Student: A phenylalanine on one of the target's helices lies where both antibody chains meet it. The target is a Mucoromycota protein annotated as a mitogen-activated protein kinase, possibly just one domain.

Its sequence: MSSMSVQDAVETLSFPYYDQGLKAVAISDRDGVTLVKCLSSTASPSILEQVLPTTFAVANAQASKLGLKKNKSIVSIFGLHQVVQLDQSPLIITMVANAHANTGALLDLGNALKEITQVIVNAMQKQQAGNGGVV

The starting antibody Fv: VH: EVQLVESGGSVVQPGRALRLSCAASGITAISLSTYWVRQAPGKGLEWLGVIFDVSNSTYYADSVKGRFTISRDNSKNTLYLQMNSLRIEDTAVYYCAKRLFDLSSSSPYTIVWGQGTTVTVSS VL: QSVLTQPRSVSGSPGQSVTISCTGTSSDVGLFDKVSWYQQHPGKAPKFMIYDVSNRASGVPDRFSGSKSGNTASLIISGLQAEDEADYYCSSYINYAQLVFGGGTQLTVL

Folding the sequences together gives this model.
Amino acid sequence: MSSMSVQDAVETLSFPYYDQGLKAVAISDRDGVTLVKCLSSTASPSILEQVLPTTFAVANAQASKLGLKKNKSIVSIFGLHQVVQLDQSPLIITMVANAHANTGALLDLGNALKEITQVIVNAMQKQQAGNGGVV
Amino acid sequence: EVQLVESGGSVVQPGRALRLSCAASGITAISLSTYWVRQAPGKGLEWLGVIFDVSNSTYYADSVKGRFTISRDNSKNTLYLQMNSLRIEDTAVYYCAKRLFDLSSSSPYTIVWGQGTTVTVSS
Amino acid sequence: QSVLTQPRSVSGSPGQSVTISCTGTSSDVGLFDKVSWYQQHPGKAPKFMIYDVSNRASGVPDRFSGSKSGNTASLIISGLQAEDEADYYCSSYINYAQLVFGGGTQLTVL
């Protein structure tokens, strides 16, 4: 199974969102190892810090203690950015966008990306997937 | 089996409008985007525009921008190409094509084409 | 808009190999592996043959292969058969929304 096929699918679905404020999309494990990475043409690569997925893993574990079963997503809104993260255990989907981007639209993109990343999850259950965002 | 069927092609006069349909059936894969391509008699393939399945964003070739519009119905199974201000040079076979990602396949990326519908613009 | 250049026609005898070229720029062919190939018989819709330069689509015989060198992608058809007589188009993504097609190459099997 080619990692380029997954990269292409993620790039295809993400592309229209760059005009709507999306800056970056990454699929990583909970230790911060990036498996797929997509950046808008105007985004700095540093916007996808390795701490984003590791921080999500801790925060999501705490949020899951609320008695409503496992938490599925966390939205963090800052002064200039928002970070929308989804649990695709054992993977984490991270999106970074402008603070005023439509959060509901980003969640819709994230849910579509969950379906696409199932190929990576299946491959990891047989062996480790190591490709970090190369097209 | 994924199938795309175009319809709505006819003979029309210059300046008129026409709406083409692209009906999809048998989709078990993730649909990424759908695009329209035309082929004038004896000529090559020309990309016209695309609609993305999740965002509903549309993009158009310069040759048709402002005259052609891609839309889809609420069921997600039918796309439309609205063609306004038709010109003689718009005479062509019009195809829709869908980019699919199939999680069950060893070659998960594929593109499926319809059989085409013919538009003739003549006075 | 970029144009992908293909020869107008190529020919070969049954059992031989033919190569169809598709030349573009570094921005569409050279730096990125996003070239696709389509086969079109007269009166029929195009058939998806090769993607990402060298990957065969499902159901495509292994006598069809693709490669790239510099700004030129190539479709190689080995063991040429009569049913391979068709028009062949290359395409590339400019971005994930826009495609360009080559002008097409008519393959004649002698």

How should I read these?

Tutor: Numbering is sequential along each chain. All structures and binding effects here are model predictions, not experimental findings. That phenylalanine is target Phe15, and the site spans its neighbors and a helical stretch around Ile116.

Student: Where does light-chain Ala97→Met land relative to the start?

Tutor: Far below it, by prediction. Ala97 in CDR-L3 rests against target Phe15, and the mutant has no reliable pose. Methionine may fit poorly there.

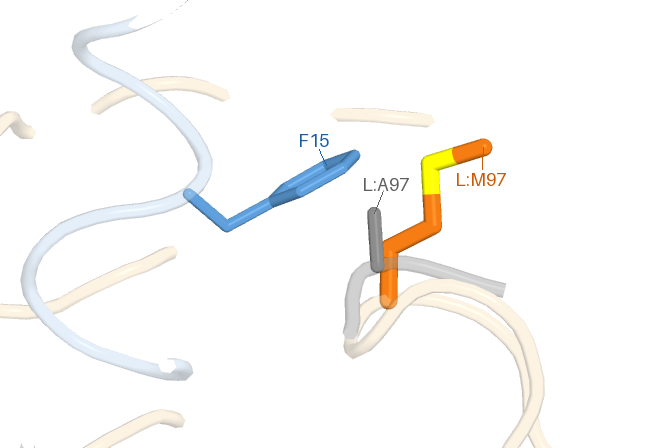
Light-chain Ala97→Met beside target Phe15, with the old side chain gray, the new one orange and target residues blue. Each close-up shows one of several predicted models, with close polar atoms joined by dashes; the description keeps to bonds found in a majority of the models.

Student: Will heavy-chain Ile30→Met engage the target more strongly?

Tutor: No, predicted binding is about as strong. This CDR-H1 residue trades target Glu115 for Leu13, Ala112 and Ile116, apparently an even exchange. The start remains the working design.

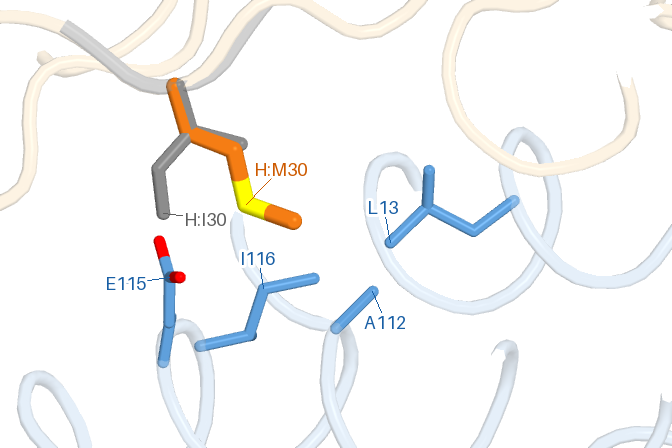
Heavy-chain Ile30→Met with target Leu13, Ala112, Glu115 and Ile116.

Student: How would you classify heavy-chain Ser106→Glu + light-chain Lys34→Tyr + light-chain Tyr96→His?

Tutor: Strongly affinity-reducing in the model, with no dependable pose. Ser106 and Lys34 only graze target Met1 and Asp8, respectively, while Tyr96 covers Asp8, Glu11, Thr12 and Phe15. Adding an acid and removing a base may suit this acidic patch poorly, but no mutation is isolated.

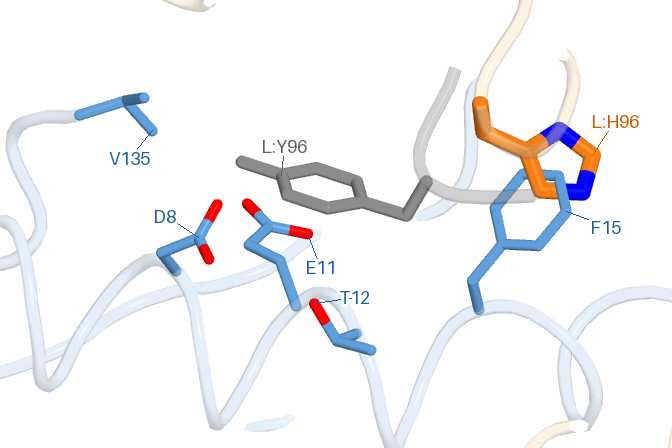
Light-chain Tyr96→His, overlaid on the earlier pose, with target Asp8, Glu11, Thr12 and Phe15.

Student: Does heavy-chain Leu32→Asn cost us anything?

Tutor: Yes, much predicted binding is lost, and the pose becomes uncertain. Leu32 in CDR-H1 sits against target Ala9, Thr12 and Leu13. That largely nonpolar surface probably offers an amide too few hydrogen-bond partners.

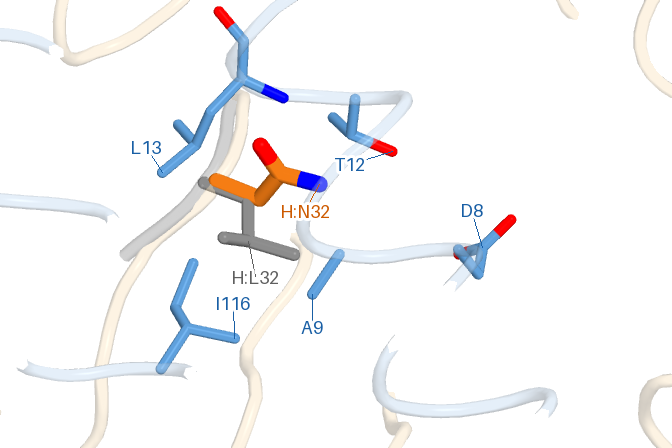
Heavy-chain Leu32→Asn, overlaid on the earlier pose, near target Ala9, Thr12 and Leu13.

Student: Where does heavy-chain Ser107→Gly land?

Tutor: Above the working design in the predictions, so it takes over. Neither residue keeps steady contact with the target, and a little packing disappears elsewhere, so contacts don't explain the gain. Glycine may let CDR-H3 bend more comfortably.

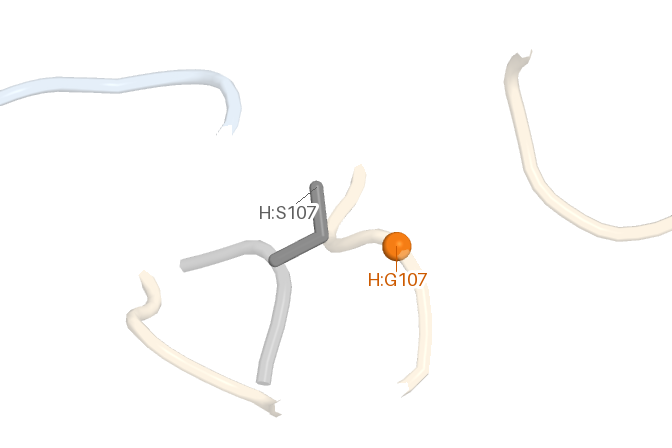
Heavy-chain Ser107→Gly, with no target residue close enough to draw.

Student: Will heavy-chain Thr110→Ser + light-chain Ile94→Leu + light-chain Tyr96→Arg bind more strongly?

Tutor: No, about as strongly in the model, so we leave them out. Positions 110 and 94 have no lasting target contact. Arg96 forms salt bridges with target Asp8 and Glu11 and retains Phe15, but gives up tyrosine's packing on Thr12. These changes may offset each other.

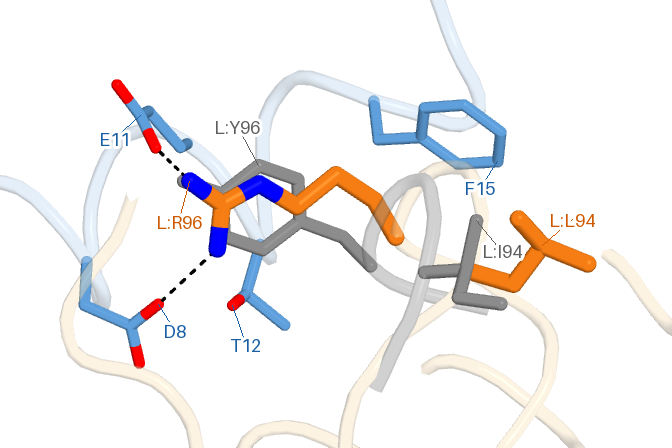
Light-chain Tyr96→Arg and Ile94→Leu with target Asp8, Glu11, Thr12 and Phe15.

Student: How does heavy-chain Ser31→Pro classify?

Tutor: As predicted affinity-enhancing, and we keep it. Serine has no steady contact, and proline merely brushes target Leu13. Its ring restricts the backbone, so it may steady CDR-H1 between the contacting Ile30 and Leu32.

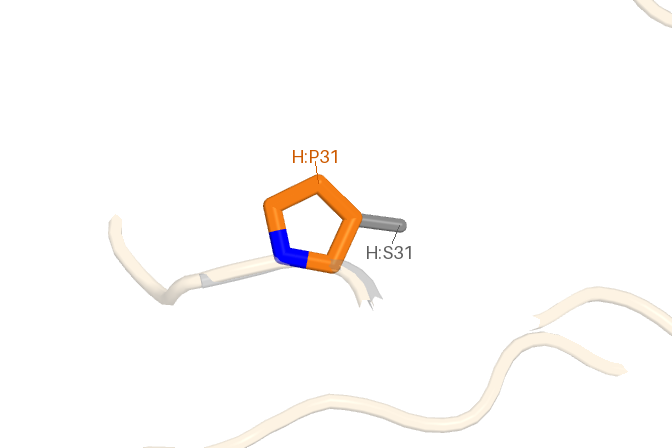
Heavy-chain Ser31→Pro, with no target residue close enough to draw.

Student: Is there a cost to heavy-chain Arg99→Leu + heavy-chain Ser105→Asp + light-chain Tyr96→Arg?

Tutor: No, predicted binding improves, and all three join the working design. In CDR-H3, Leu99 gives up arginine's hydrogen bond to target Thr12, and Asp105 loses serine's faint touch on Met1. Arg96 now hydrogen-bonds to Thr12, pairs with Asp8 and Glu11, and lies against Phe15, although light-chain Asp52 ends up near the like-charged Asp8. Arg96 brought no net gain with its earlier companions, so the credit belongs to the combination.

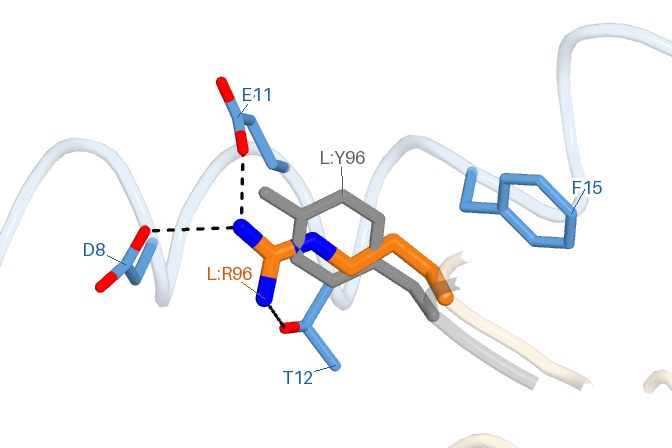
Light-chain Tyr96→Arg with target Asp8, Glu11, Thr12 and Phe15.

Student: Where does heavy-chain Ser33→Tyr fall?

Tutor: Far below the working design, with no trustworthy predicted pose. Ser33 only skims target Thr12, but light contact need not mean spare room. A tyrosine ring probably crowds the interface.

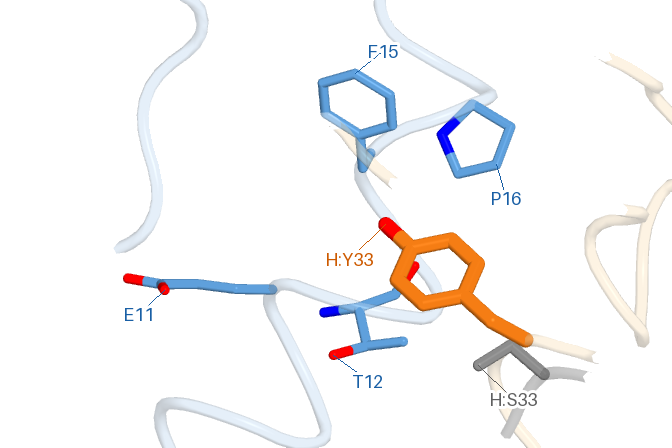
Heavy-chain Ser33→Tyr, overlaid on the earlier pose, near target Glu11, Thr12, Phe15 and Pro16.

Student: Will heavy-chain Pro108→Lys strengthen binding?

Tutor: No, the prediction is about level, and proline stays. Lysine drops proline's packing on target Ser5, while neighboring heavy-chain Gly107 gains a backbone hydrogen bond to it. CDR-H3 seems able to compensate.

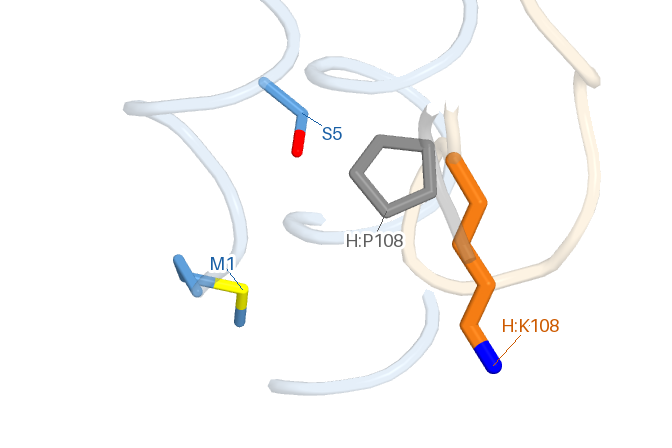
Heavy-chain Pro108→Lys with target Met1 and Ser5.

Student: How would you classify heavy-chain Tyr109→Leu?

Tutor: Neutral in the model, so tyrosine stays. Leucine still leans on target Asp8 but cannot make tyrosine's hydrogen bonds to the backbone of Asp8 and Ala9. Those bonds apparently add little, perhaps because water can replace them.

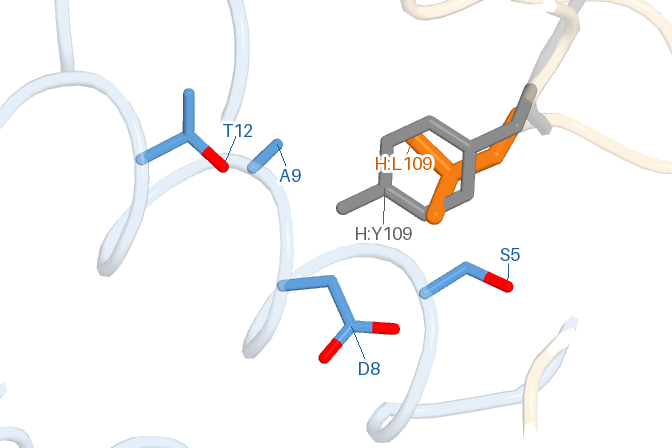
Heavy-chain Tyr109→Leu with target Ser5, Asp8, Ala9 and Thr12.

Student: Does heavy-chain Val54→Tyr + heavy-chain Tyr109→Leu + light-chain Ala97→Phe cost anything?

Tutor: Yes, predicted binding falls. In CDR-H2, Tyr54 keeps target Leu13 and Ala112, loses Asp108 and hydrogen-bonds to Glu115. Phe97 still meets Phe15, but light-chain Asn95 loses that contact and Arg96 loses its Asp8 salt bridge. Since Leu109 alone is neutral, I suspect one or both new rings. Crowding at 97 would also fit the methionine result.

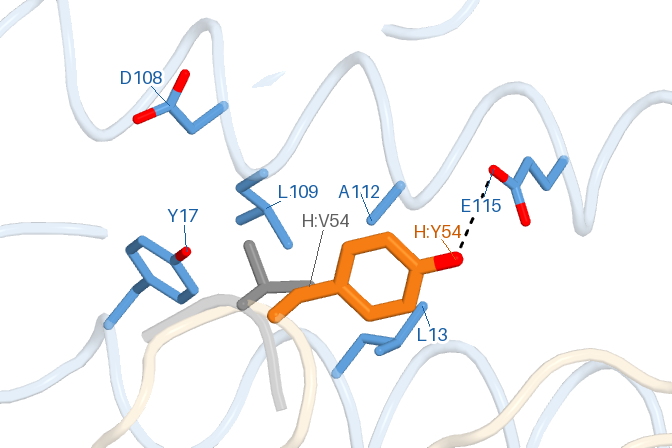
Heavy-chain Val54→Tyr near target Leu13, Asp108, Ala112 and Glu115.

Student: Where does heavy-chain Phe101→Val land?

Tutor: Below the working design, by prediction. From CDR-H3, Phe101 spans target Ser5, Val6, Ala9, Ile116 and Val119, whereas valine hardly reaches Ala9. It is probably too short to fill this hydrophobic patch.

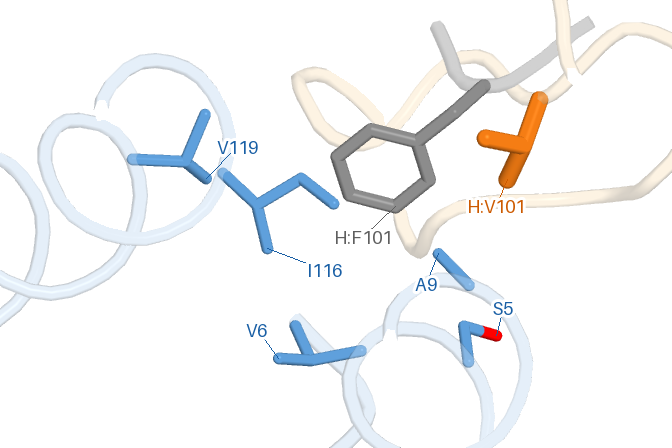
Heavy-chain Phe101→Val with target Ser5, Val6, Ala9, Ile116 and Val119.

Student: Will heavy-chain Phe101→Tyr engage more strongly?

Tutor: No, less strongly in the model. The ring retains target Ala9, Ile116 and Val119 but loses Ser5 and Val6. The hydroxyl gains no hydrogen bond and may shift the ring, suggesting that both size and nonpolar character matter.

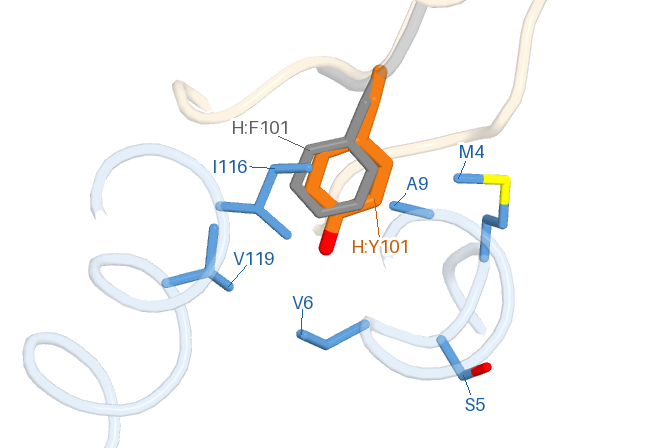
Heavy-chain Phe101→Tyr with target Ser5, Val6, Ala9, Ile116 and Val119.

Student: How do you classify heavy-chain Ile30→Leu + Pro108→Gln + Thr110→Met?

Tutor: Predicted neutral, so none is kept. Leu30 holds target Ile116 and releases Glu115, which heavy-chain Leu103 picks up. Gln108 loses Ser5, and position 110 still has no steady contact. These positions again look tolerant.

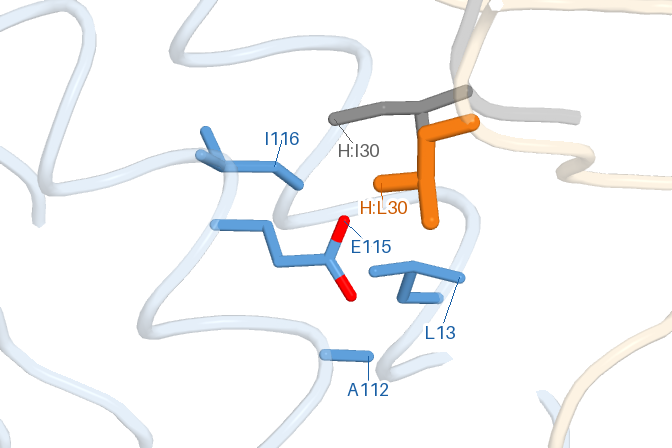
Heavy-chain Ile30→Leu with target Leu13, Ala112, Glu115 and Ile116.

Student: Does heavy-chain Tyr59→Leu cost us anything?

Tutor: Yes, a great deal of predicted binding. Tyr59 in CDR-H2 lies against target Phe15 and Pro16, while leucine only grazes Phe15. Heavy-chain Phe52 also loses Thr12. A broad aromatic face probably suits those target rings and supports the surrounding loop.

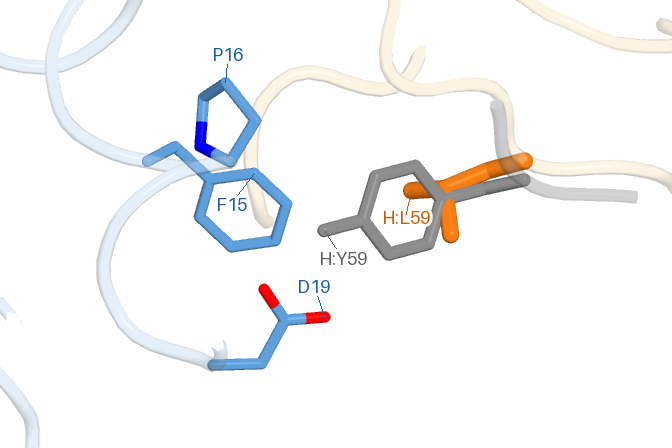
Heavy-chain Tyr59→Leu with target Phe15, Pro16 and Asp19.

Student: Where does heavy-chain Leu32→Arg + heavy-chain Pro108→Ile + light-chain Arg96→Lys land?

Tutor: Far below the working design in the predictions, without a reliable pose. Arg32 brings charge to the nonpolar spot that also disfavors asparagine. Lys96 stays positive but may not reproduce arginine's bonds to target Asp8, Glu11 and Thr12. Ile108 replaces the proline on Ser5, at an otherwise tolerant position. I suspect Arg32, but the effects can't be separated.

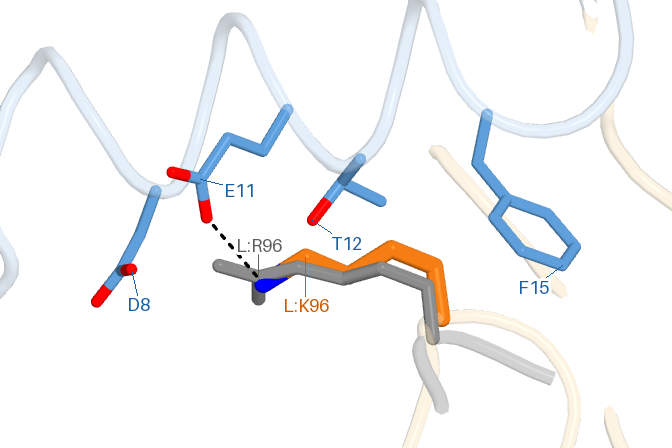
Light-chain Arg96→Lys with target Asp8, Glu11, Thr12 and Phe15.

Student: Which design is best overall?

Tutor: The one carrying heavy-chain Ser31→Pro + Arg99→Leu + Ser105→Asp + Ser107→Gly and light-chain Tyr96→Arg. It is predicted to bind far better than the start, with a confidently modelled interface.

Its sequence: VH: EVQLVESGGSVVQPGRALRLSCAASGITAIPLSTYWVRQAPGKGLEWLGVIFDVSNSTYYADSVKGRFTISRDNSKNTLYLQMNSLRIEDTAVYYCAKLLFDLSDSGPYTIVWGQGTTVTVSS VL: QSVLTQPRSVSGSPGQSVTISCTGTSSDVGLFDKVSWYQQHPGKAPKFMIYDVSNRASGVPDRFSGSKSGNTASLIISGLQAEDEADYYCSSYINRAQLVFGGGTQLTVL

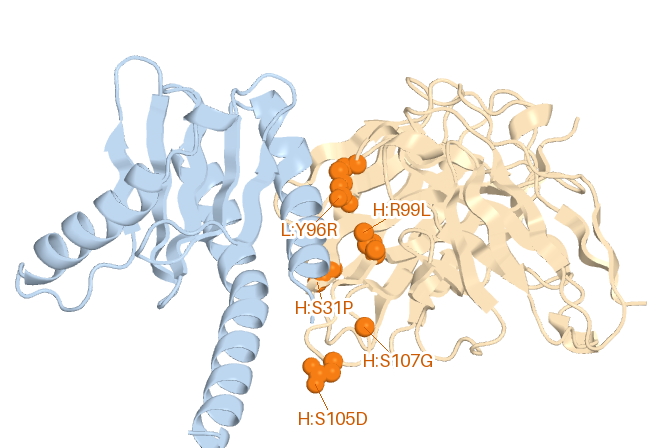
The final complex, target pale blue and binder pale orange, with side chains that differ from the start as orange spheres.

Student: So what does this target want from a binder?

Tutor: The predictions favor well-fitted nonpolar contacts: heavy-chain Leu32 on target Ala9, Thr12 and Leu13, heavy-chain Phe101 across Val6, Ala9, Ile116 and Val119, and the aromatic heavy-chain Tyr59 against Phe15 and Pro16. Light-chain Arg96 suits the acidic Asp8 and Glu11, though its gain appears only alongside heavy-chain Leu99 and Asp105. Heavy-chain Pro31 and Gly107 help, probably through loop shape, while heavy-chain 30 and 108 to 110 tolerate the changes tried.

The predictions argue against polar side chains at heavy-chain 32, shrinking or hydroxylating Phe101, trading Tyr59's ring for leucine, and adding bulk at heavy-chain 33 or light-chain 97.